Design review of a minibinder against Treponema LptC

An exposed stretch of β-strand poses two chemical problems: its backbone needs hydrogen-bond partners in register, and its mixture of aromatic, aliphatic and charged side chains needs a compatible surface. This site, on the Treponema LPS export ABC transporter protein LptC, presented both.

Target sequence: MKKSNRIFSVFLITVLSFSCSLKYAETVNAEDKVPEFVFEDTKLVRYENMKPTLEVTAGTLEQYKNNNETYGKDISFISYDDEGKAETEGSCGIIFADTGKKIYELYDDIELYNAPEKMRFQANMLKWNDKTEQLTSGRSDMVKIEKDDTIMRGSGFSASGVSKTFSFRGNITGTIETSDDTNKVE

Starting binder, 63 residues: MKIFIKVKGKMKNRKKPVSFDNIMFVPEPENEEERKEIYEEGLKLAREEGEEAEEAFKKFFEQ

Modelled complex:
Amino acid sequence: MKKSNRIFSVFLITVLSFSCSLKYAETVNAEDKVPEFVFEDTKLVRYENMKPTLEVTAGTLEQYKNNNETYGKDISFISYDDEGKAETEGSCGIIFADTGKKIYELYDDIELYNAPEKMRFQANMLKWNDKTEQLTSGRSDMVKIEKDDTIMRGSGFSASGVSKTFSFRGNITGTIETSDDTNKVE
Amino acid sequence: MKIFIKVKGKMKNRKKPVSFDNIMFVPEPENEEERKEIYEEGLKLAREEGEEAEEAFKKFFEQ
């Protein structure tokens, strides 16, 4: 099965659903075309139980009320764990989120670092499905992963937050970098 | 229960707290007059949710 069983045209949803829905809504309620929140050159810090859990810096971030869609440009973020330590850091040129479906799509110059796994990702397209905890790339999109002294590159990337495994459907290349200080020390 | 989002920068067409569901967006004040206005509006919004939300907002804003 291709890695697209849940993506159901997320980009096409933005274009086609808006076109179909907005055509009828345009005759009834023009307010549906206006974002509920617009942020420009903004830093947002989310607090839960008096603790920061997420910081987002955005060139532009727009949230729409009718379809739970969020669009962002020039995004960077840092999430924090329960102890207040940075958990995941990232940046990208474009983000799209459907918070009703819990689908998050990143585009353009994606860089992610996950501190618990000590993994760094570089890509031009990644999709996160929060319901299934699956991270996927496009079939022909290259993804670079760095963990410890291993660097891997491949296409058709898929990773599971449930099984904590990942794979590439396409060709994979990799290197291993060895440090002098590791071999016999406990 | 209430999620607060501190906003530094430009939140278009809005200079006071706004909330929906269990989330409140709180602009960062630029002077003492704005701080008082933001506090009063945030407190009003939190009171509409209940006593726990009101106490949470006070702690959030005063930290």

All structures were computer models, and all effects on binding were predicted from them rather than measured.

At the start, the binder's first strand paired with target Lys43, Val45 and Tyr47, and the following loop ran along target Glu40 and Val38. Its second and third strands faced target Phe37 and Phe39, while its C-terminal helix approached target Tyr47 and Met50. Each candidate was made from the incumbent, the best design so far, and its mutations were carried forward only if it replaced that design.

The first candidate changed binder Phe4 to His, Phe25 to Met and Phe60 to Met. Phe4 had paired with the backbone of target Tyr47, Phe25 had rested on target Phe39, and Phe60 on target Tyr47. Predicted affinity fell sharply relative to the starting design. The model could not place the binder reliably, and the loss could not be assigned to any one mutation.

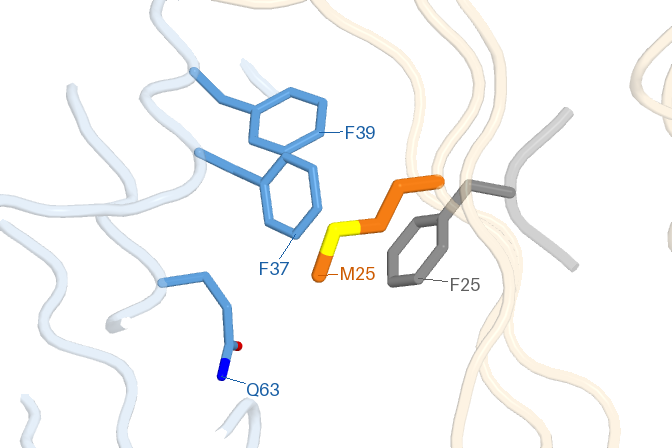
Binder Phe25 to Met, with the old side chain gray, the new one orange, and target Phe37, Phe39 and Gln63 blue. Only one of the repeated predictions is pictured each time, with dashes for its possible hydrogen bonds; the text follows the consensus of the predictions, so the two can differ.

Binder Gln63, which lay against target Met50, was changed to Leu. In this variant the modelled interaction was strengthened, and it became the incumbent. Leu63 touched both Tyr47 and Met50 of the target, suggesting that a nonpolar side chain covered the ring and thioether better than an amide had.

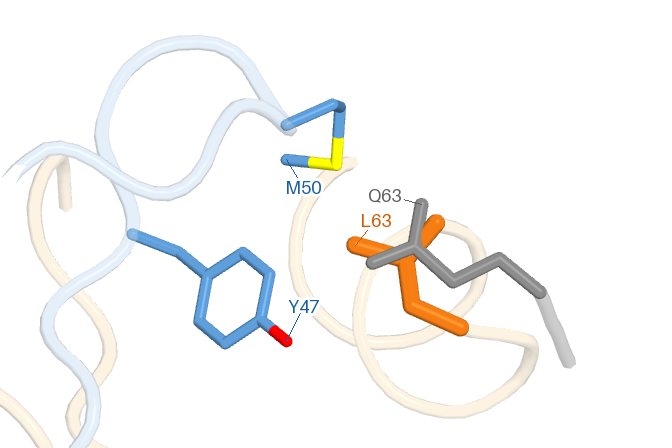
Binder Gln63 to Leu, with target Tyr47 and Met50.

Binder Phe4 to Ile altered only the residue paired with target Tyr47. If tested, it would be expected to come out far behind the incumbent. No dependable binding pose emerged. Since isoleucine suits strands and offers the same backbone groups, the phenyl ring itself probably mattered, either to the interface or to the binder's fold.

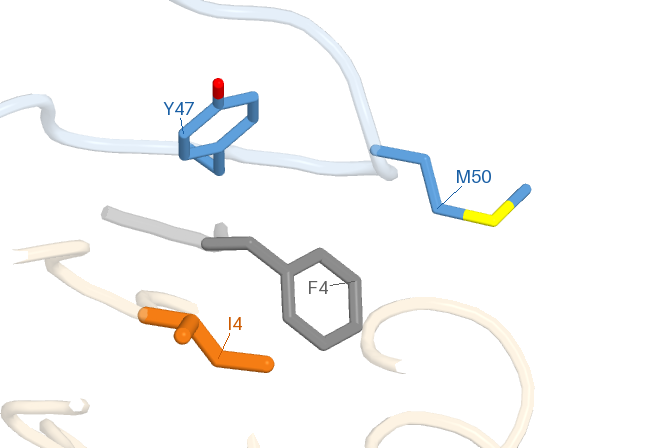
Binder Phe4 to Ile, with target Tyr47 and Met50.

Binder Ile3 to Leu came with Arg14 to Phe. Ile3 had touched target Arg46 and Glu48; Arg14 had lain on target Phe37 and held target Glu36 through a salt bridge and a hydrogen bond to its backbone. Computed affinity decreased against the incumbent. Leu3 kept the same neighbours, while Phe14 met target Phe37 and Phe39, and binder Phe25 lost its contact with the latter. The added ring may have been poor compensation for the lost polar bonds.

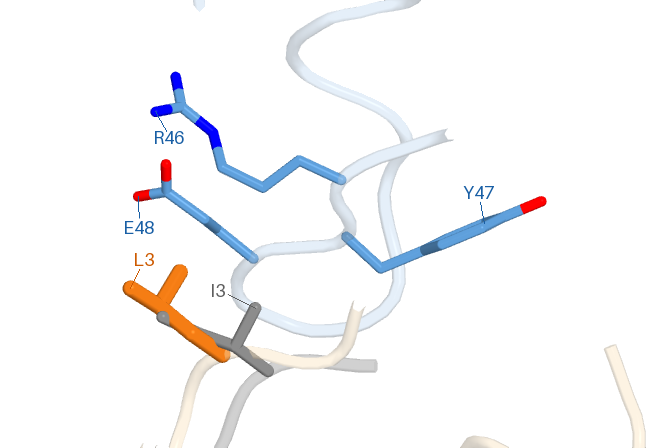
Binder Ile3 to Leu, with target Arg46, Tyr47 and Glu48.

The next candidate changed binder Phe20 to Gln and Leu63 to Ala. The former had contacted target Phe37, the latter target Tyr47 and Met50. The predicted interaction was roughly preserved, and the incumbent stayed. Gln20 reached target Ser21, Leu22 and Lys23, hydrogen-bonding to the backbone of the last, while Ala63 only grazed target Met50. A gain at one position may have offset a loss at the other.

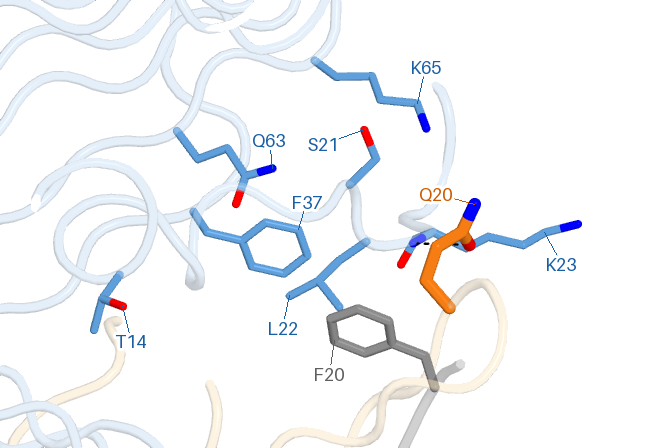
Binder Phe20 to Gln, with target residues including Ser21, Leu22, Lys23 and Phe37.

Binder Lys8 to Leu was combined with Asn13 to Met. Lys8 had paired with the backbone of target Lys43, and Asn13 had brushed target Pro35, Glu36 and Val38. In a test, this candidate would be expected to trail the incumbent badly. Leu8 kept the pairing, leaned on target Lys43 and added a backbone hydrogen bond to target Thr42, while Met13 met target Phe37. These contacts did not explain the loss.

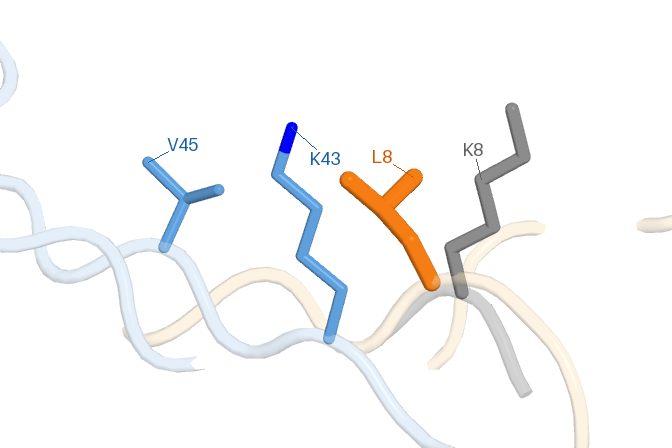
Binder Lys8 to Leu, with target Lys43 and Val45.

Binder Lys6 to Arg, Val18 to Ile and Phe20 to Lys were made together. Lys6 had paired with target Val45 and rested on target Tyr47; the other two had touched target Phe37. Predicted affinity increased over the incumbent, and all three mutations were kept. Arg6 added a hydrogen bond to target Tyr47, Ile18 stayed on target Phe37, and Lys20 formed a salt bridge with target Glu36. The new polar contacts plausibly helped, although no mutation was isolated.

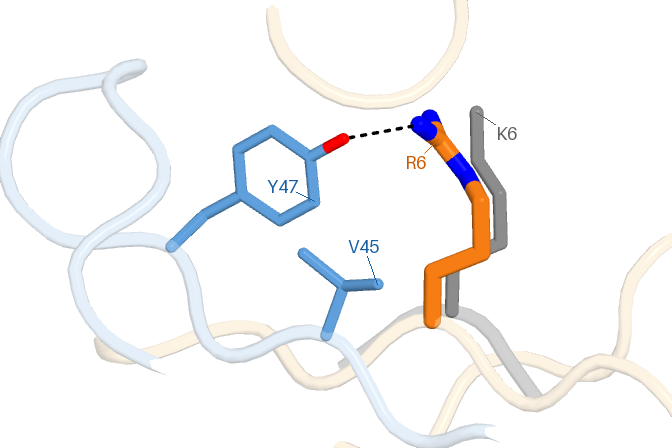
Binder Lys6 to Arg, with target Val45 and Tyr47.

Binder Lys16 to Leu and Glu62 to Lys changed a loop residue and a helix residue, neither in steady contact with the target. In this variant the computed interaction was strengthened, making it the incumbent. Neither new side chain engaged the target consistently, so the contacts left the gain unexplained.

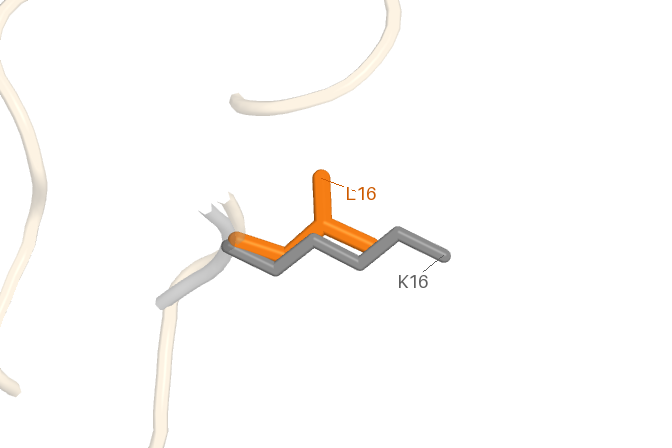
Binder Lys16 to Leu, with no target residue near enough to draw.

Binder Arg6 to Phe replaced a side chain that both lay on and hydrogen-bonded to target Tyr47. If tested, it would be expected to finish about level with the incumbent, which was retained. Phe6 lost that hydrogen bond but kept the ring contact and the pairing with target Val45, and binder Met11 gained a contact with target Phe37. Aromatic packing may have substituted for the polar bond.

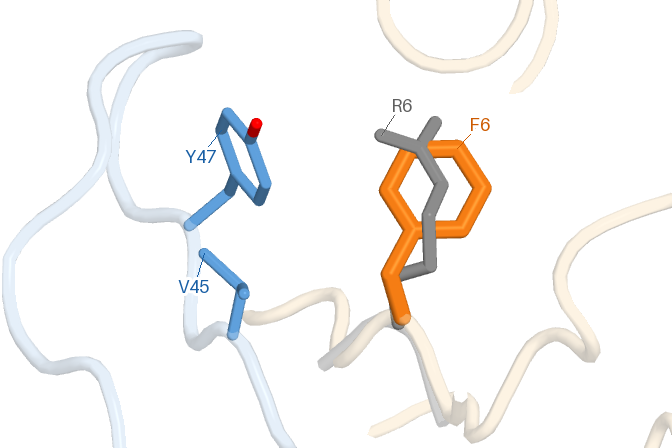
Binder Arg6 to Phe, with target Val45 and Tyr47.

Binder Ile5, seated against target Leu44 and Arg46, was changed to Ala. Modelled affinity decreased relative to the incumbent. Ala5 made only glancing contact with target Val45 and Arg46, so a methyl group was probably too small to fill the space beside the paired strands. A new contact between binder Lys20 and target Gln63 did not make up for it.

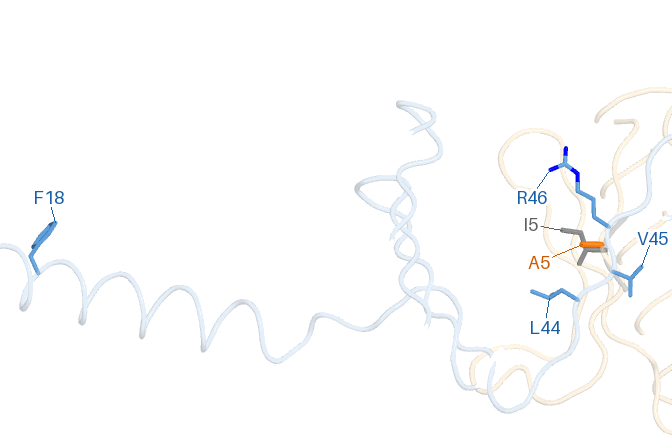
Binder Ile5 to Ala, with target Phe18, Leu44, Val45 and Arg46.

Binder Arg6 to Glu came with Lys10 to Arg. Besides their backbone bonds, Arg6 had lain on and hydrogen-bonded to target Tyr47, and Lys10 had rested along target Glu40. The predicted interaction was weakened. Both new residues kept the hydrogen bonding but lost the packing. That loss, or the added negative charge, could have been responsible.

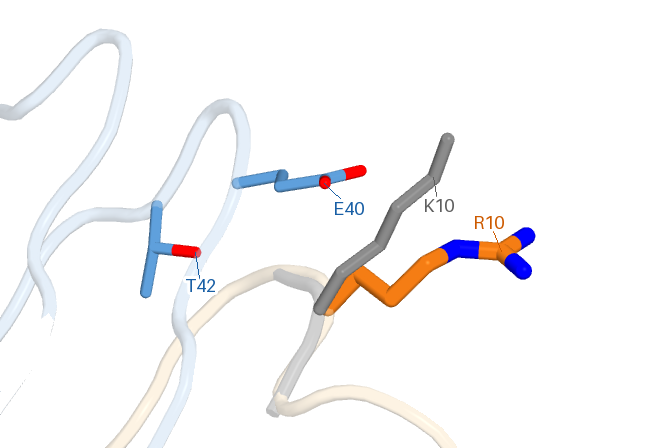
Binder Lys10 to Arg, with target Glu40 and Thr42.

Binder Val7 to Leu was paired with Lys12 to Met. Val7 had touched target Phe39 and Leu44, and Lys12 had paired with and leaned on target Val38. A test would be expected to put this candidate about even with the incumbent, and it was not adopted. Leu7 additionally reached target Thr42, Met12 reached target Glu40, and binder Met11 and Asn13 gained contacts around target Glu36 and Phe37. The extra contacts apparently brought little net benefit.

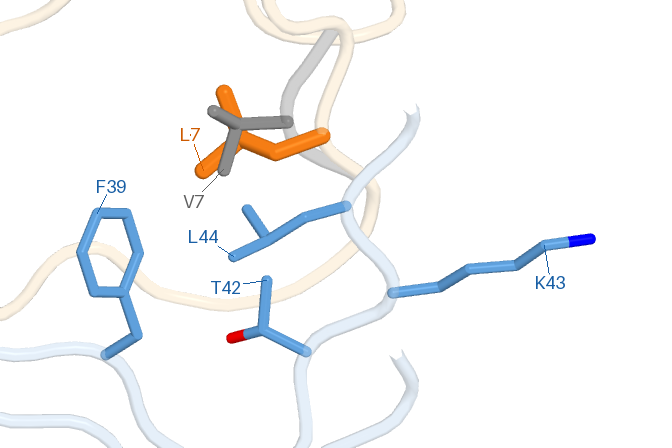
Binder Val7 to Leu, with target Phe39, Thr42, Lys43 and Leu44.

Another candidate changed binder Phe4 to Leu, Gly9 to Leu and Phe60 to Tyr. Both phenylalanines had engaged target Tyr47 and Met50, while Gly9 had skimmed target Asp41 and Thr42. Predicted affinity dropped far below the incumbent's. The model found no convincing placement. Removing Phe4 may have been enough, though a bulky residue in place of the loop glycine or the added hydroxyl could also have contributed.

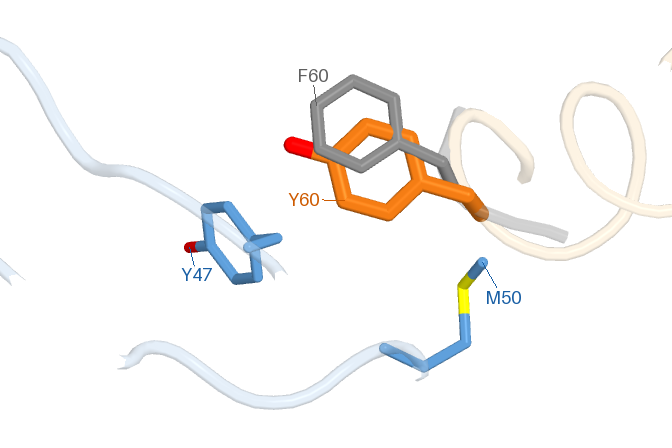
Binder Phe60 to Tyr, laid onto the earlier design's pose, with target Tyr47 and Met50.

Binder Lys8 to Leu was next combined with Phe60 to Leu. Lys8 had paired with target Lys43, and Phe60 had covered target Tyr47 and Met50. In this variant the modelled interaction was weakened. All those contacts survived, and Leu8 added packing against target Lys43, leaving no evident cause. Both candidates carrying Leu8 fell behind, which cast suspicion on it without isolating it.

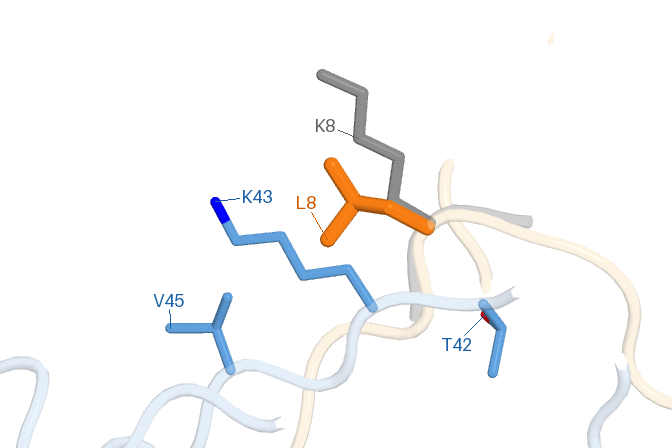
Binder Lys8 to Leu, with target Thr42, Lys43 and Val45.

Binder Lys2 to Val came with Phe25 to Leu. Lys2 had lightly touched target Tyr47, Glu48 and Asn49, and Phe25 had sat on target Phe39. If tested, the pair would be expected to come out about level, so the incumbent stood. Val2 only brushed target Tyr47, and Leu25 shifted to target Phe37, suggesting that an aliphatic side chain could also serve this aromatic patch.

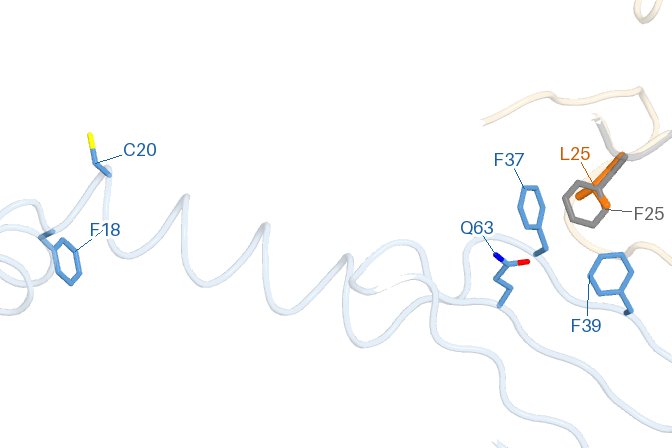
Binder Phe25 to Leu, with target residues including Phe37 and Phe39.

Binder Asn22, a loop residue without a steady target contact, was changed to Asp. Computed affinity increased over the incumbent, and the mutation was kept. Asp22 had no steady contact either, but binder Met11 now touched target Phe37, and binder Asn13 hydrogen-bonded to the backbones of target Pro35 and Glu36. The effect was probably indirect, perhaps through the seating of the loop bearing those two binder residues.

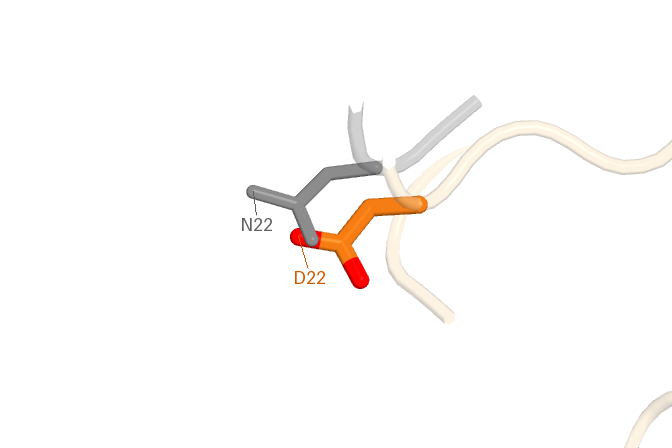
Binder Asn22 to Asp, with no target residue near enough to draw.

That candidate was the best overall. It carried Lys6 to Arg, Lys16 to Leu, Val18 to Ile, Phe20 to Lys, Asn22 to Asp, Glu62 to Lys and Gln63 to Leu, and was predicted to bind far better than the start, with a confidently modelled interface.

Final binder: MKIFIRVKGKMKNRKLPISKDDIMFVPEPENEEERKEIYEEGLKLAREEGEEAEEAFKKFFKL

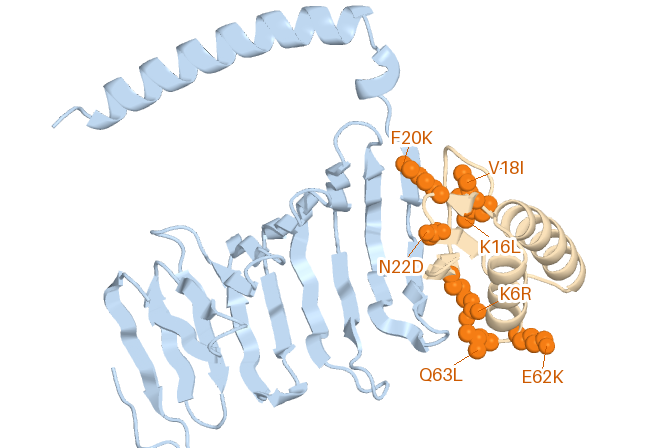
The final complex, with the target pale blue, the binder pale orange and the side chains that differ from the start as orange spheres.

The predictions favored a binder whose backbone at positions 4, 6, 8, 10 and 12 paired with the target from Tyr47 back to Val38. Along that stretch they favored Phe at binder position 4, a substantial hydrophobe such as Ile at 5, Val or Leu at 7, and Arg or Phe at 6 to lie on target Tyr47. They also favored nonpolar cover on both flanks: binder Phe60 and Leu63 over target Tyr47 and Met50, and binder Met11, Ile18 and Phe or Leu at 25 over the patch formed by target Phe37 and Phe39. Binder Arg14 and Lys20 near target Glu36 were supported only by combined mutations, as were binder Leu16 and Lys62, whereas Asp22 helped on its own from outside the interface. The clearest changes to avoid were replacing binder Phe4 and shrinking Ile5; Glu at 6, Leu at 8 and Phe at 14 were also suspect, though none was tried alone.